# Nanobody variants against a bacterial ATPase

The target was a bacterial ATPase, with this sequence: MTDTPPIGQRQRRDRLIREHEHDPYKVRSKLPEPSVCPQCGVAYQDGRWQWPGQPPENPHEELCPACRRTNDHYPAGIVRLEGGFLRAHEKEILSLARHEEGLENGEHPLHRIMAVEHEDGALVIKTTDIHLPRRIGEAVDRAYNGTLDFHYEEETYLLRVAWSREA

The starting nanobody, numbered sequentially along its chain, was: QVQLQESGGGLVQPGGSLRLSCAASGGSISIDIMSWVRQAPGEGREWVSSIGYNGIAIFYADSVKGRFTIARDNVKNTLYLLMDSLKSDDTAVYYCAKGFYFNRVERFDHWGQGTQVTVSS

Predicted starting complex, target first:
Amino acid sequence: MTDTPPIGQRQRRDRLIREHEHDPYKVRSKLPEPSVCPQCGVAYQDGRWQWPGQPPENPHEELCPACRRTNDHYPAGIVRLEGGFLRAHEKEILSLARHEEGLENGEHPLHRIMAVEHEDGALVIKTTDIHLPRRIGEAVDRAYNGTLDFHYEEETYLLRVAWSREA
Amino acid sequence: QVQLQESGGGLVQPGGSLRLSCAASGGSISIDIMSWVRQAPGEGREWVSSIGYNGIAIFYADSVKGRFTIARDNVKNTLYLLMDSLKSDDTAVYYCAKGFYFNRVERFDHWGQGTQVTVSS
Repeated sequence: MTDTPPIGQRQRRDRLIREHEHDPYKVRSKLPEPSVCPQCGVAYQDGRWQWPGQPPENPHEELCPACRRTNDHYPAGIVRLEGGFLRAHEKEILSLARHEEGLENGEHPLHRIMAVEHEDGALVIKTTDIHLPRRIGEAVDRAYNGTLDFHYEEETYLLRVAWSREA
Repeated sequence: QVQLQESGGGLVQPGGSLRLSCAASGGSISIDIMSWVRQAPGEGREWVSSIGYNGIAIFYADSVKGRFTIARDNVKNTLYLLMDSLKSDDTAVYYCAKGFYFNRVERFDHWGQGTQVTVSS
């Protein structure tokens, strides 16, 4: 059993185990230890990516999956926030999203916001994983009460989160 | 291309404090390792401190541990170095650099122009 249950539990059952193989950025072979991502500094140690407690000496260099997604502009999560309330309170909402990123990233180093964009009056937050976008949507909705929806695209390993609130 | 600009250097007496800033423009530094490196006259570049993604991994050279504090503000796209209890040995040009880990100074390829720190004895 890998680590995190799917959000919403709407996995295709005929490919339950193989659903983990839809993540094109998952490292599939054992990396040398220690390896360090030269872009963000996360280390591969004890079979997992983690923030190092001490600088590794003479590490191998391996770009982590989160930085690979970021460099390729290929998100695993998209949070779309819109409506008059969003436009009036964008800074507070983005600050909340960054706070949630900080909490998530401490335990899950590869769960990150990779881009923040504006699109047709909406604020679009893109993430490197499928869990942080759900966390962001739930936090925003808890704080500000709007309409929150999730849609998981299993075959592309992508979570779409939509939140809106009129003025 | 990201451009890095240091500021905040100057002349200070031993035991004094300074705060250096490194403003980034032309691109975000929010997901990158950021480092401070210094170079004293007639010496090679010495790694001072690094800060990883979102401020979680922070490391210091032994020579500055307990006296210097690195920080980043991703909203302002800025890196900081707070230097306390300064000594004459801290006199150097201080550079910020992007994109490489820890004391791998030879791998740093985005550098600011530097800011002079002088600790008068």

Every structure and binding effect described here was computed rather than measured.

## Y101N

Y101N left predicted binding about the same, and the starting design remained the incumbent. In the binder's CDR3, Tyr101 had rested against target Val36, Gly41 and Pro56. Asparagine exchanged these contacts for a hydrogen bond to target Glu61, which may have offset the loss.

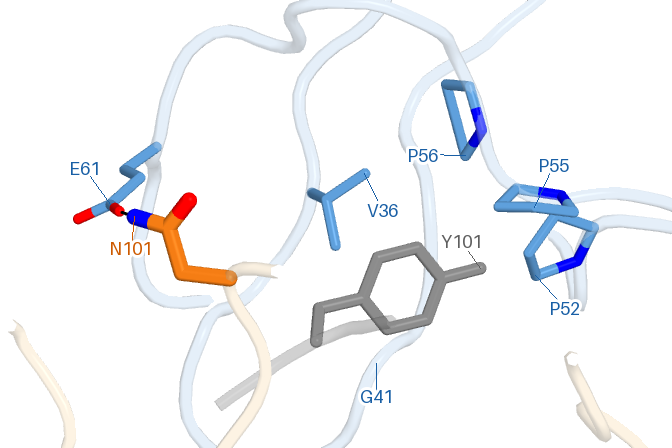
Y101N near target Val36, Gly41, Pro56 and Glu61, with the old side chain gray, the new one orange and target residues blue. Only one of the repeated predictions is pictured each time, with dashes for its possible hydrogen bonds; the discussion ignores those that don't recur across predictions.

## Y101A

Predicted affinity was also essentially unchanged with Y101A, which was not kept. Alanine made no lasting contact, while binder Tyr53 and Asn54 gained hydrogen bonds to target Asn105. In this background, the ring at position 101 appeared dispensable.

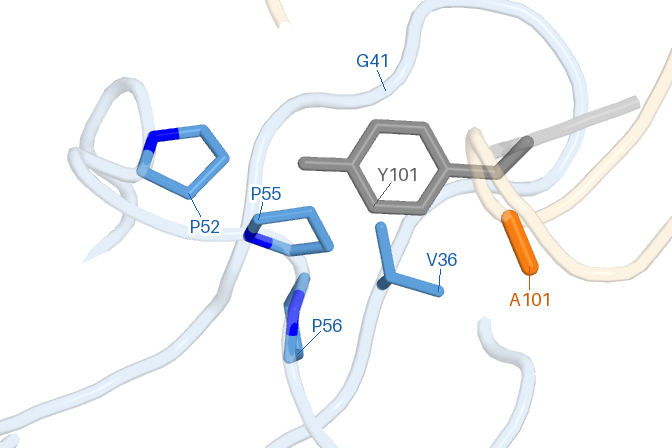
Y101A beside target Val36, Gly41 and Pro56.

## I33A

I33A was predicted to improve binding greatly, and this mutant became the incumbent. In CDR1, Ile33 had touched target Gln39, Cys40 and Gly41. Alanine kept the Cys40 contact and the main-chain hydrogen bond to Gln39, while binder Asn54 engaged target Trp51 and Asn105. Although other contacts disappeared, the smaller side chain probably let the backbone settle more comfortably against this target loop.

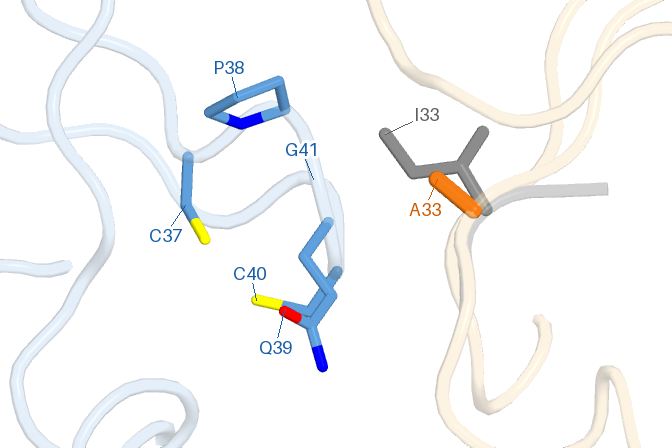
I33A against the target segment from Cys37 to Gly41.

## N54P

N54P made little difference to predicted binding and was set aside. Proline in CDR2 gave up asparagine's hydrogen bond to target Asn105, but lay against that residue, Trp51 and Glu101. The neighbouring binder Tyr53 changed partners too, and gains and losses apparently balanced.

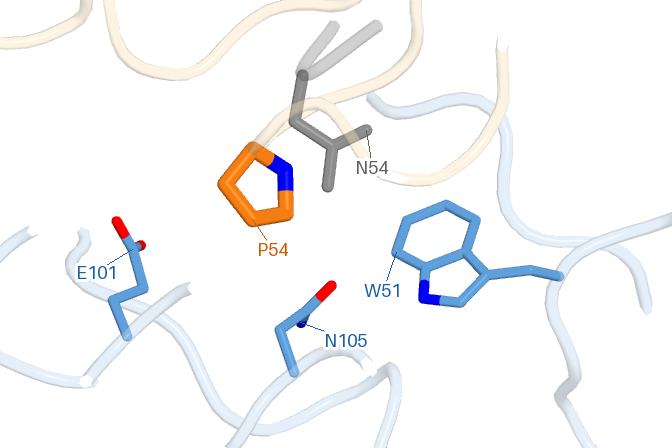
N54P with target Trp51, Glu101 and Asn105.

## A57M

Predicted binding was weaker with A57M, so the incumbent kept its alanine. The longer CDR2 side chain reached target Trp51 as well as Pro52, but binder Asn54 lost Trp51, and binder Tyr53 lost its packing and main-chain hydrogen bond with target Cys40. The added bulk may have displaced its neighbours.

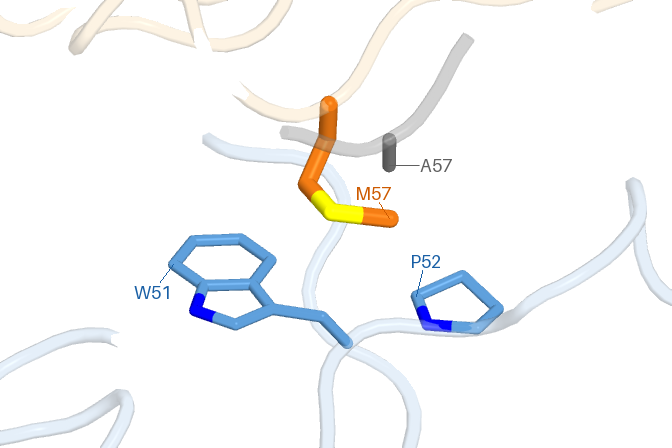
A57M beside target Trp51 and Pro52.

## R104F

R104F lowered predicted affinity and was dropped. In CDR3, Arg104 had formed a salt bridge with target Glu61 and a hydrogen bond to the backbone of target Pro59. Phenylalanine could supply neither and only grazed target Asn58 and Pro59, which probably accounted for the decline.

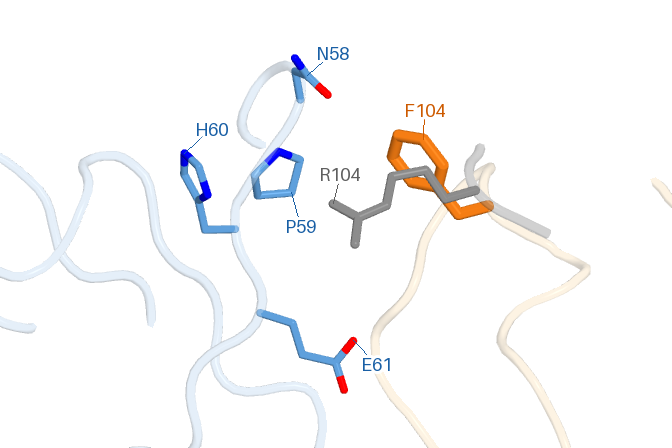
R104F along the target segment from Asn58 to Glu61.

## I56Y

The I56Y mutant had stronger predicted binding and became the incumbent, retaining I33A. In CDR2, Ile56 had contacted only target Trp51. Tyrosine preserved that contact and extended to a target helix, lying against Asn105 and Gly106 and hydrogen bonding to the backbone of Gly102 and Gly106. Glycines leave a helix backbone accessible, which plausibly suited a long ring with a polar tip.

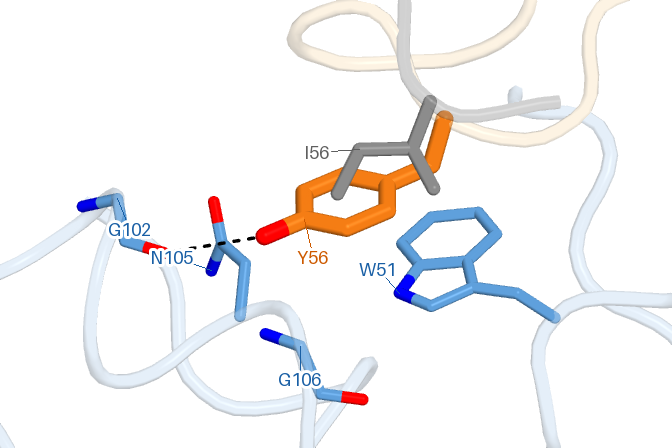
I56Y among target Trp51, Gly102, Asn105 and Gly106.

## F100V

With F100V, predicted affinity stayed level and the incumbent stood. Valine in CDR3 lost the ring's contacts with target Val36, Pro38 and Gly41 but preserved the main-chain hydrogen bond to Pro38. Binder Phe102 picked up Val36, perhaps compensating.

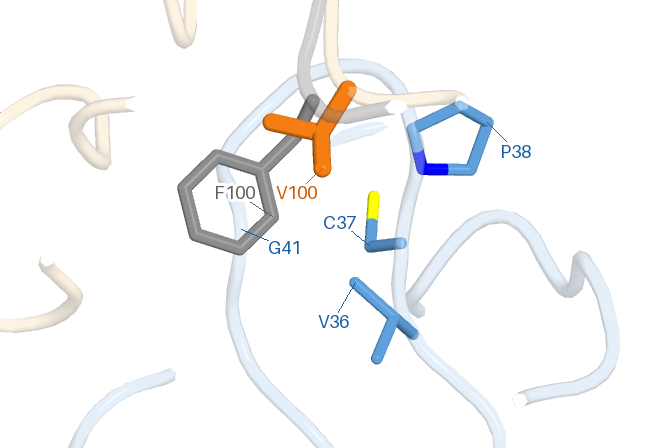
F100V near target Val36, Pro38 and Gly41.

## Y101F

Y101F was predicted to impair binding and was not retained. In the incumbent, binder Tyr101 sat against target Pro38 and Glu61, whereas phenylalanine found no stable partner. The hydroxyl may have helped position the ring beside the carboxylate. Tyr101 had different partners in the starting design, which could explain its earlier tolerance of replacement.

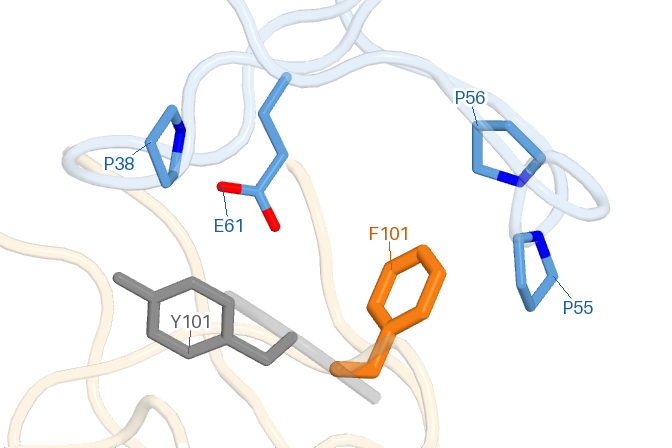
Y101F with target Pro38, Pro55, Pro56 and Glu61.

## A33H

Predicted binding was far weaker with A33H, and the edit was discarded. The mutant could not be placed reliably on the target, so its contacts were unknown. Binder Ala33 had fitted closely against target Gln39 and Cys40, suggesting too little room for an imidazole ring.

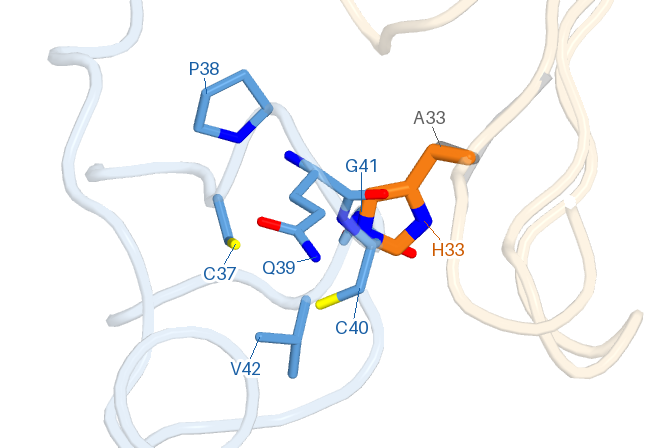
A33H laid onto the incumbent's pose, beside the target segment from Cys37 to Val42.

## Y101S

Y101S gave lower predicted affinity, leaving the incumbent in place. Serine lost the contacts with target Pro38 and Glu61, and the nanobody shifted, separating binder Ala33 from target Cys40 and breaking binder Tyr53's main-chain bond to that residue. In this background, tyrosine at position 101 seemed to help hold the binding orientation.

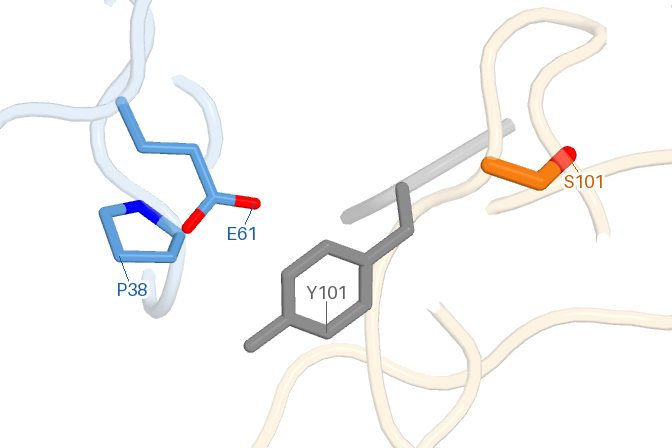
Y101S near target Pro38 and Glu61.

## A57S

A57S was predicted to be roughly neutral for binding and was not carried forward. Serine touched target Pro52 just as alanine had. Set beside the methionine mutant, this suggested that small size mattered more than polarity at this CDR2 position.

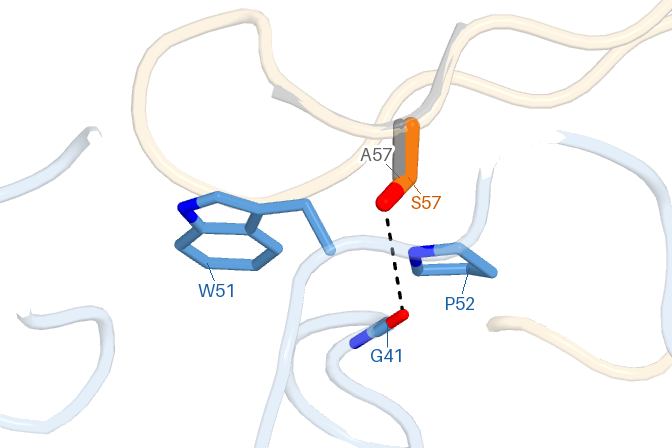
A57S with target Gly41, Trp51 and Pro52.

## F100H

F100H raised predicted affinity and joined I33A + I56Y in the incumbent. Histidine maintained the main-chain bond to target Pro38 and the packing against Pro38 and Gly41. Target Val36 passed to binder Phe102, and binder Ala57 reached Gly41. A smaller ring may have allowed a closer fit while preserving contacts that valine could not.

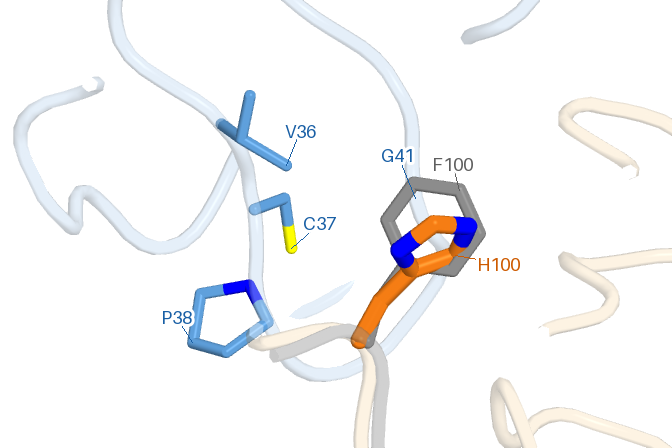
F100H beside target Val36, Pro38 and Gly41.

## A33L

A33L was predicted to impair binding severely, so alanine stayed. Leucine kept the same contacts with target Gln39 and Cys40, and these alone did not explain the result. Elsewhere, binder Ala57 and His100 lost target Gly41, and binder Tyr101 lost target Pro38, consistent with extra bulk disturbing the fit around the loop.

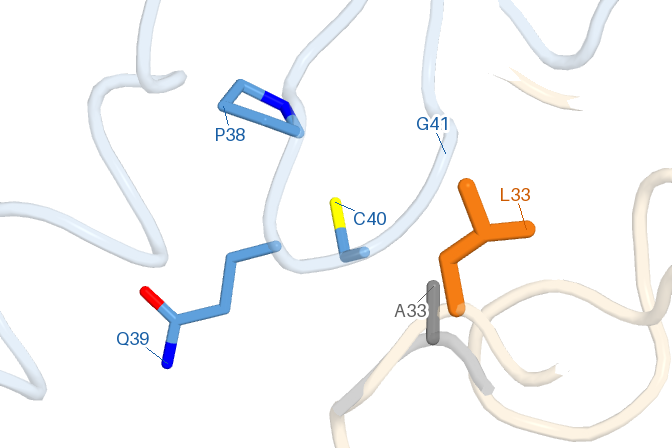
A33L against target Pro38, Gln39, Cys40 and Gly41.

## Y56K

Predicted affinity was much lower with Y56K, and the incumbent was retained. Lysine still touched target Trp51 but lost the packing on Asn105 and Gly106 and the hydrogen bond to the Gly106 backbone. A flexible, charged chain was apparently a poor substitute for the phenol ring against this helix.

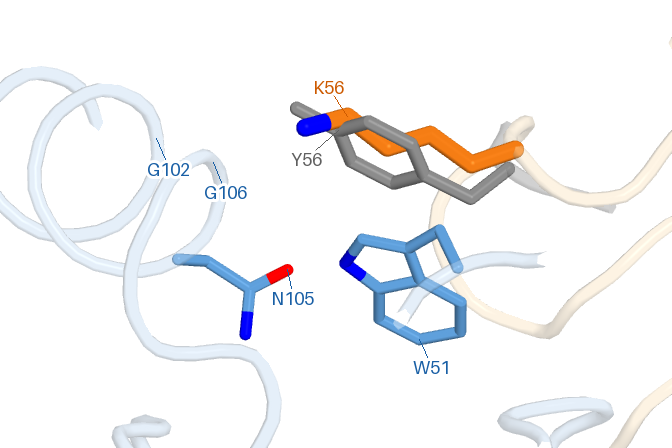
Y56K among target Trp51, Gly102, Asn105 and Gly106.

## I33A + I56Y + F100H

The best design overall carried I33A + I56Y + F100H, and its predicted binding was far stronger than that of the starting nanobody. Its interface was modelled with confidence.

Its sequence was: QVQLQESGGGLVQPGGSLRLSCAASGGSISIDAMSWVRQAPGEGREWVSSIGYNGYAIFYADSVKGRFTIARDNVKNTLYLLMDSLKSDDTAVYYCAKGHYFNRVERFDHWGQGTQVTVSS

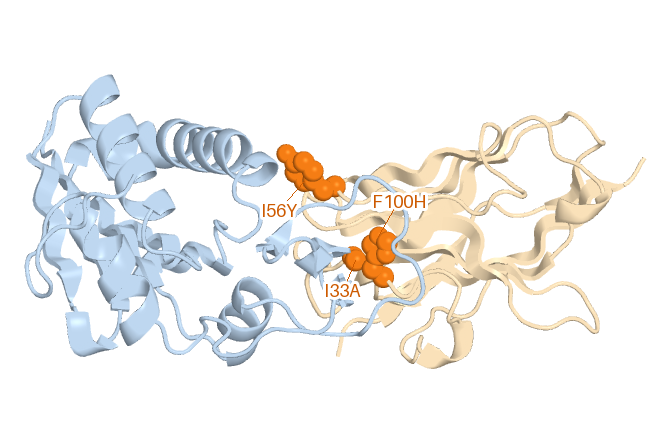
The whole final complex, with the target pale blue, the binder pale orange and the side chains that differ from the start as orange spheres.

## What the predictions favored

The predictions favored a binder whose backbone lay close to the target's Pro38–Cys40 loop, with main-chain hydrogen bonds from binder positions 100, 33 and 53 to Pro38, Gln39 and Cys40, respectively. Compact side chains suited this region: alanine at 33, alanine or serine at 57, and histidine rather than phenylalanine or valine at 100.

Around that core, the binder did best with tyrosine at 56, spanning target Trp51 and the helix at Gly106, and with tyrosine at 101 and arginine at 104 beside target Glu61. Position 54 accepted asparagine or proline. The rings of binder Tyr53, Phe59 and Phe102, and the salt bridge from binder Arg107 to Glu61, also formed part of the modelled interface, although no edit tested them.

The changes to avoid, on these predictions, were bulk at 33 and lysine at 56 above all, followed by methionine at 57, phenylalanine in place of Arg104, and replacement of Tyr101 once it lay against target Pro38 and Glu61.